Tuning a minibinder against a nucleotidyltransferase domain protein

The target is a polymerase beta nucleotidyltransferase domain-containing protein from the Patescibacteria group.

Target sequence: MLYFITMKTVLNPHFIRTIITHSSKETDIVAAYLFGSYAYGKPTNTSDIDLGFLCLSKQSVPIVAFSSNVSRALPEKEVDVVIADLTDKPLLLTEIIKGKLIYEKSADERILLETRIRKLNEDYTHLMRIKAYYLNKSFTEGIYAVK

Starting binder: SSFFARRGTPAGRERMRRLRRYEDLFEEAWDLLQAGRTAEARRRWRRAREVAPSPEDLREAFGPFPLN

In silico complex, binder last:
Amino acid sequence: MLYFITMKTVLNPHFIRTIITHSSKETDIVAAYLFGSYAYGKPTNTSDIDLGFLCLSKQSVPIVAFSSNVSRALPEKEVDVVIADLTDKPLLLTEIIKGKLIYEKSADERILLETRIRKLNEDYTHLMRIKAYYLNKSFTEGIYAVK
Amino acid sequence: SSFFARRGTPAGRERMRRLRRYEDLFEEAWDLLQAGRTAEARRRWRRAREVAPSPEDLREAFGPFPLN
Repeated sequence: MLYFITMKTVLNPHFIRTIITHSSKETDIVAAYLFGSYAYGKPTNTSDIDLGFLCLSKQSVPIVAFSSNVSRALPEKEVDVVIADLTDKPLLLTEIIKGKLIYEKSADERILLETRIRKLNEDYTHLMRIKAYYLNKSFTEGIYAVK
Repeated sequence: SSFFARRGTPAGRERMRRLRRYEDLFEEAWDLLQAGRTAEARRRWRRAREVAPSPEDLREAFGPFPLN
């Protein structure tokens, strides 16, 4: 409920058009999302707008120039631009794709990349749960060790 | 500064900072345990649990089976 109200104030036609315009100029950018506090938090007038851009390879995107161009085109709010690919941490990738989709190069490419991200996160969290079991076991045994 | 540190409200930035710190301590504890440095692993794991985000934040970040 709350984030939809916040998203309405940010996702105006000019904002959306700006994101689409800059994203479409970079062939390696597959999708763009609004995420973070504006998607799931309680933003204030001083809150940063978190924009996540999924790409095939960060090395193929002029990250500094792209980030600067997007930020300068949206002067009313401070924009935090994140450009990410599959080498980034699964937690970051998952937070981005949980956001509100603004731009997709093509639905097939976006769905494929999101599916790969969800799979990576499933594998990562599965391994974390196994590791947590052994860490908890070692911690508990250390507490009750008599010798 | 890290791109995590610039996300949203002060509360939102603190949430992301806590998740990252927890993840880092978690992986450090695991690496120490695998290296046979068990006492050091326990200290890192205790610190990870002390800074752990709420159960809700953990579930949201890592899925329906939250880490404890």

All structures and binding effects here are computed predictions, not measurements.

1. The first variant is R6Y/R7H/E27R/F62L. Binder R6 and R7 have no lasting contacts, E27 forms a salt bridge with target K131, and F62 lies against target L91, Y124, T125 and M128. Versus the parent, here the starting binder, it is predicted to bind about equally well, so the parent stays. The pose shifts, H7 meets target T46, the bridge disappears, and L62 keeps all those neighbors but Y124. Neither bridge nor ring seems indispensable.

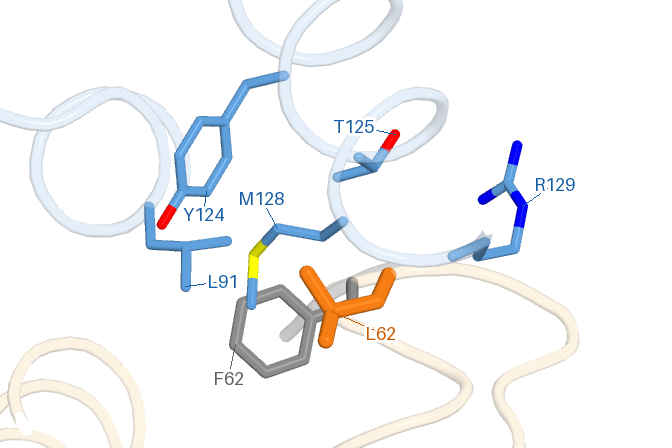
F62L (old side chain gray, new orange) with target L91, Y124, T125, M128 and R129 (blue). Only one of the repeated predictions is pictured each time, with dashes for its possible hydrogen bonds; only those that persist from model to model count as bonds in the text.

2. In E23L/F26Y/E27I/A61E, the outgoing E23 hydrogen-bonds to target Y124, F26 contacts target M128, K131, A132 and L135, E27 pairs with target K131, and A61 grazes target L91. Under these mutations, predicted binding is far worse, and no reliable complex emerges. Bringing a hydroxyl and a charge to largely nonpolar surfaces may be costly, but no single mutation can be blamed.

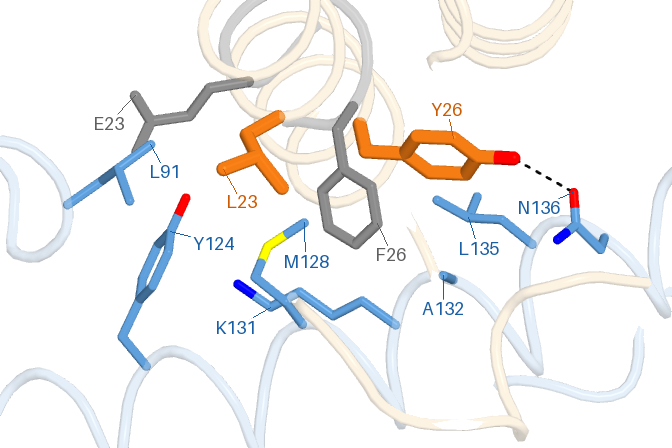
F26Y and E23L with target Y124, M128, K131, A132 and L135.

3. A29F/A61L enlarges two alanines, A29 resting on target L135 and A61 skimming target L91. Following this change, the target is expected to be bound far worse than by the parent. The binder cannot be placed with confidence, and crowding at either site is plausible.

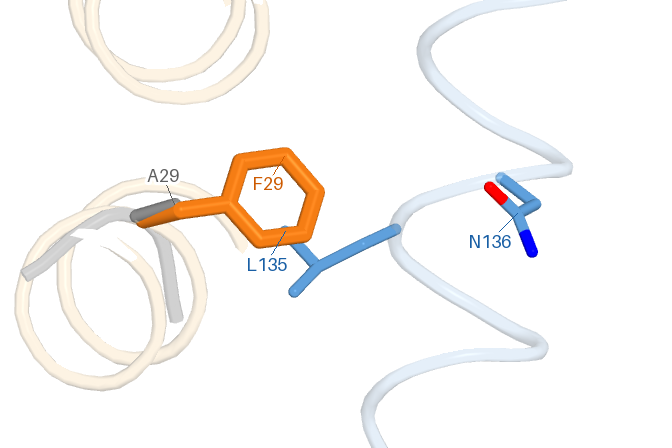
A29F, overlaid on the earlier design's pose, with target L135 and N136.

4. R20Y/R42L replaces R20, which has no persistent contact, and R42, which touches target F139 and G142 and hydrogen-bonds to the backbone of target S138. This variant is predicted to bind better than the parent and replaces it. In a shifted pose, Y20 lies against target K89 and L42 against target F139 and V146, while binder T38 reaches target Y144. Leucine probably suits that greasy patch better than arginine, though Y20 may share the credit.

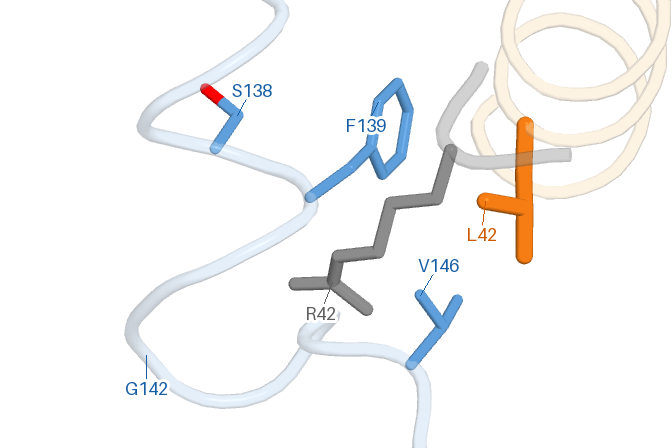
R42L with target S138, F139, G142 and V146.

5. E50A/A61V alters binder E50, which makes no regular contact, and A61, now resting on target L91. Predicted binding is essentially unaffected, and the parent stays. A50 remains uninvolved and V61 still meets L91, so there seems to be room for a small branched side chain.

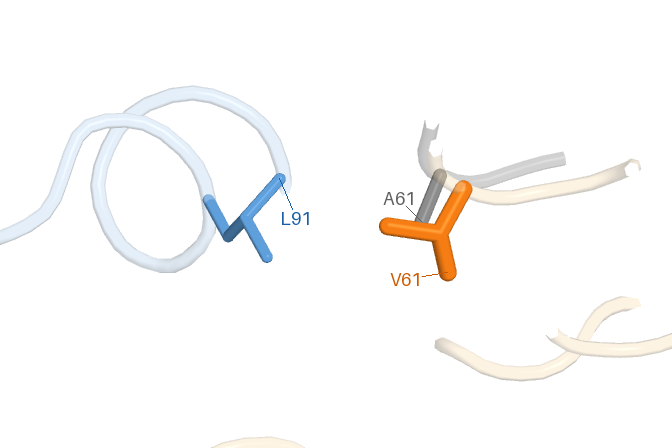
A61V with target L91.

6. Y20F/D24S changes two neighbors of target K89: Y20 leans on it and D24 forms a salt bridge with it. The target is expected to be bound about as well as by the parent, which is kept. F20 extends to target L91 and L92, while S24 only brushes K89. Extra nonpolar contact may offset the lost charge pair.

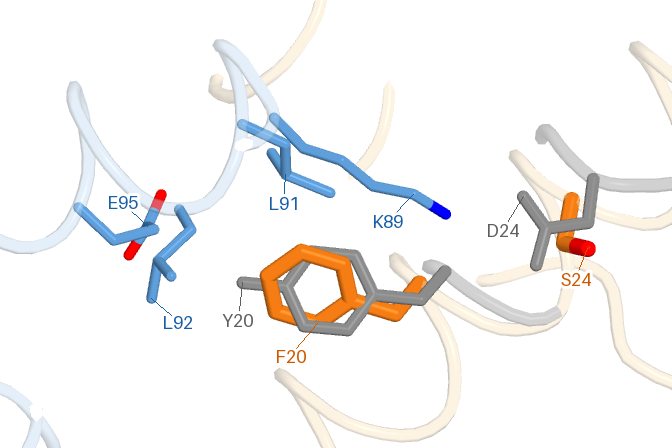
Y20F and D24S with target K89, L91, L92 and E95.

7. R6H/T9E replaces R6, still without a steady partner, and T9, which grazes target S37 and S47. Versus the parent, the variant is modelled to bind about equally well and is not adopted. Neither new side chain engages the target, suggesting that these positions contribute little.

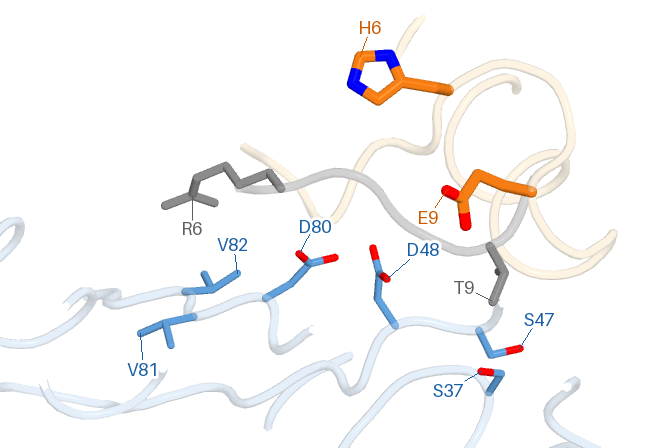
T9E and R6H with target S37, S47, D48 and D80.

8. In A5L/F26M/L42I/F65L, A5 starts without stable contacts. F26 touches target A132 and L135, L42 target F139 and V146, and F65 target M128, R129 and A132. Computed binding is about unchanged, so the parent stands. M26 and I42 keep their predecessors' partners, and L5 gains target Y40 and a backbone hydrogen bond to target S37, but L65 hardly reaches the surface. Gains and losses may cancel.

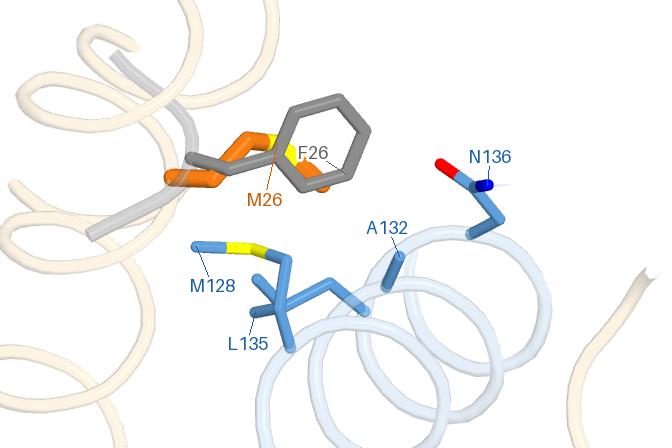
F26M with target M128, A132, L135 and N136.

9. P10N/R13N/F26G/W30V replaces P10, which has no settled contact, R13, which skims target D48, and two aromatics: F26 on target A132 and L135, and W30 on target K131, Y134 and L135. The target is predicted to be bound far worse than by the parent, with no trustworthy pose. Shrinking both aromatics probably strips the cover from L135, and glycine may also loosen the helix.

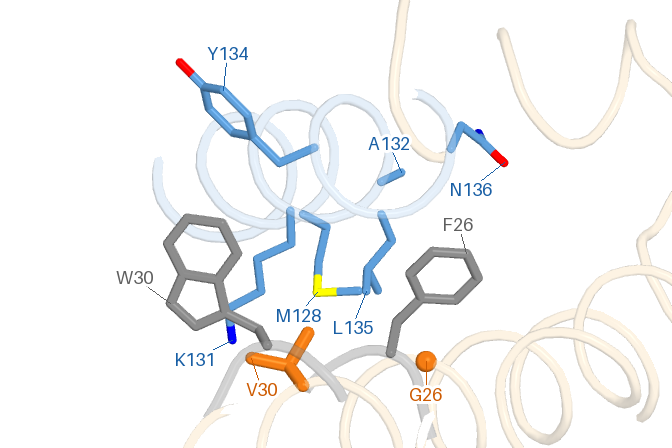
W30V and F26G with target K131, A132, Y134 and L135.

10. G8L/L33P changes loop residue G8, lightly touching target D48, and helical L33, lying on target Y134 and L135. Versus the parent, it is predicted to bind worse. L8 meets target G36 and S37, and P33 trades both of leucine's partners for target Y144. Proline lacks the amide hydrogen a helix needs, making it the likelier culprit, though the two mutations are not separated.

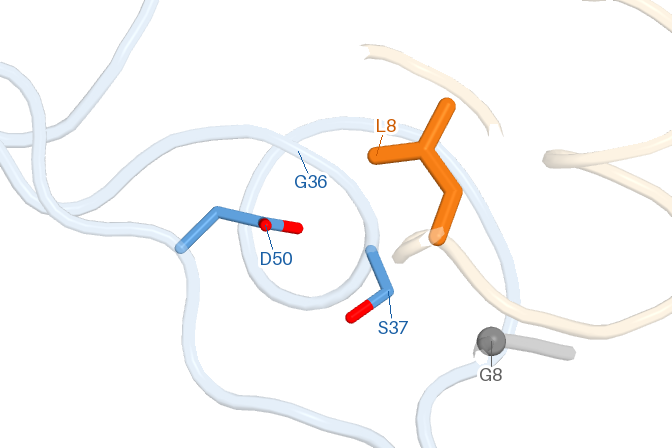
G8L, with the old binder overlaid on the new pose, beside target G36, S37 and D50.

11. F26V/W30Q/R49Y/A61Y alters the two aromatics over target L135, along with R49, which grazes target V146, and A61, against target L91. Under these mutations, expected binding is far worse, and the binder finds no convincing placement. As in variant 9, losing large hydrophobic side chains at 26 and 30 is a likely cause, though Y61 could also be too bulky.

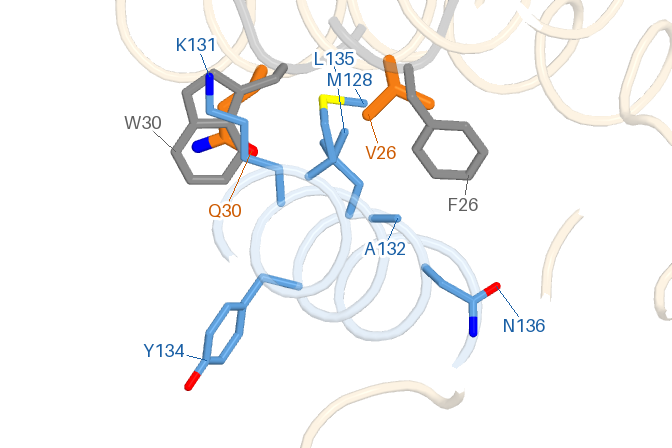
F26V and W30Q with target K131, A132, Y134 and L135.

12. F26M/A61V revisits F26, on target A132 and L135, and A61, on target L91. Following this pair, the target is predicted to be bound better than by the parent, and the variant takes its place. Both new residues keep the same partners. Flexible methionine and slightly larger valine may fit more snugly, but each has appeared in a neutral variant, and the contacts do not explain the gain.

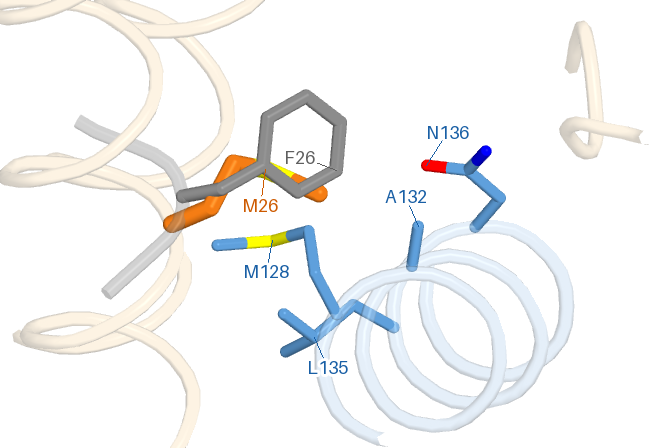
F26M with target M128, A132, L135 and N136.

13. L33M/L67Q replaces L33, now against target Y144, and L67, at the fringe of target N136. Versus the parent, it is computed to bind about equally well, and the parent remains. M33 adds target Y134, L135 and F139, while Q67 stays marginal. Binder G8 and R13 lose their bonds to target D48, perhaps offsetting the broader packing.

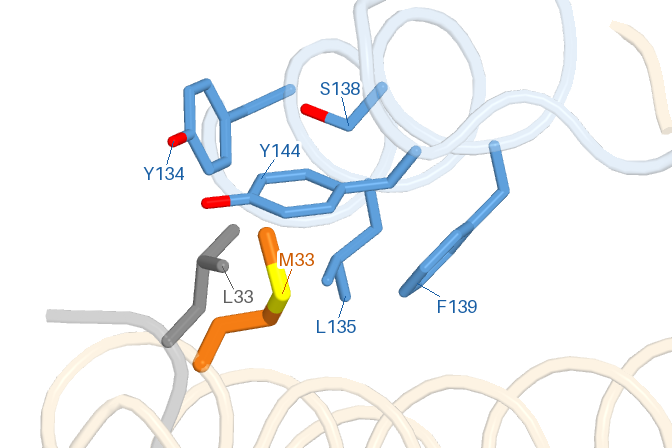
L33M with target Y134, L135, F139 and Y144.

14. R13Q/D24M/A29Q/P64R removes the salt bridges from R13 to target D48 and from D24 to target K89. It also replaces A29, on target L135, and P64, just touching target R129. Predicted binding is far worse, with no dependable pose. Each bridge has been lost before without evident harm, so suspicion falls on losing both, on crowding at 29, or on placing an arginine near R129.

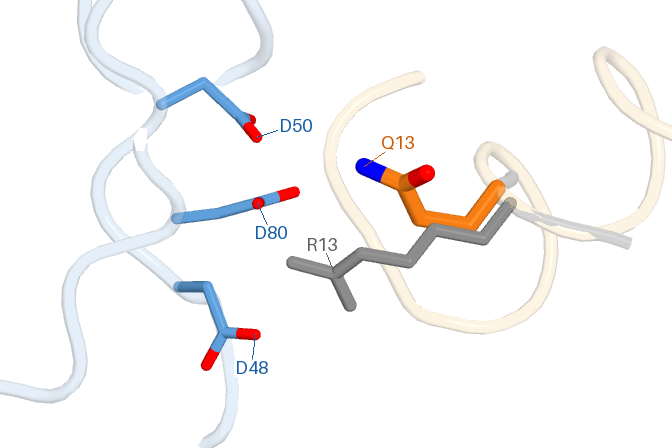
R13Q, overlaid on the earlier design's pose, with target D48, D50 and D80.

15. In S2D/E23A/E27D/R43E, S2 and R43 begin without lasting contacts. E23 hydrogen-bonds to target Y124, E27 pairs with target K131, and both touch target M128. The target is expected to be bound better than by the parent, so this becomes the new parent. D2 forms a salt bridge with target K98, and binder F4 settles against target T94 and K98. A23 largely withdraws, D27 takes over the Y124 hydrogen bond while keeping K131, and E43 stays uninvolved. The newly anchored N-terminus may help, although no mutation is tested alone.

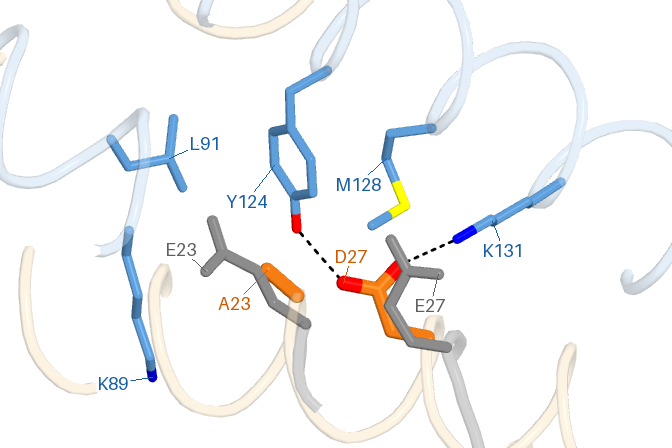
E27D and E23A with target L91, Y124, M128 and K131.

16. G8D/D27E changes G8, which brushes target G36 and S37, and D27, bonded to target Y124 and K131. Versus the parent, it is predicted to bind about equally well and is not kept. D8 touches target G41, and E27 exchanges Y124 for target M128 while retaining the salt bridge. Either acid seems acceptable at 27.

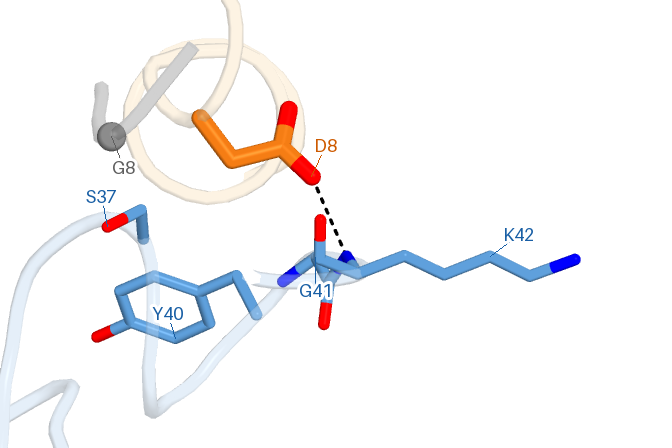
G8D, with the old binder overlaid on the new pose, beside target S37, Y40 and G41.

The best design is variant 15, carrying S2D/R20Y/E23A/F26M/E27D/R42L/R43E/A61V. It is predicted to bind far better than the starting binder, with a confidently modelled interface.

Final binder: SDFFARRGTPAGRERMRRLYRYADLMDEAWDLLQAGRTAEALERWRRAREVAPSPEDLREVFGPFPLN

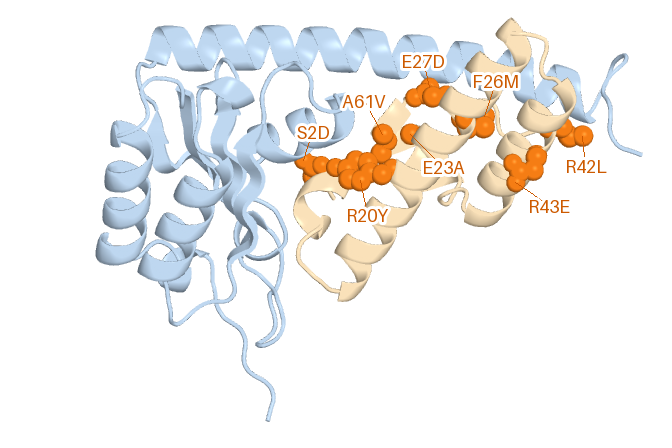
The final complex, target pale blue and binder pale orange, with side chains that differ from the start as orange spheres.

The predictions favor hydrophobic cover for the target helix running from M128 to F139. Binder M26, A29, W30 and W45 surround target L135, binder L42 meets target F139 and V146, and binder F62, F65 and P66 cover the stretch from target T125 to Y133. Methionine or phenylalanine suits position 26, leucine or isoleucine 42, and alanine or valine 61, while an aromatic at 20 can reach target L91 and L92.

Around this core, the favored design places acids at 2, 24 and 27 opposite target K98, K89 and K131, and R7 opposite target E95, though individual salt bridges often appear expendable. The predictions argue against shrinking 26 and 30 together, enlarging 29, going beyond valine at 61, or putting proline at 33, with the caution that each of these comes only in combination with other mutations.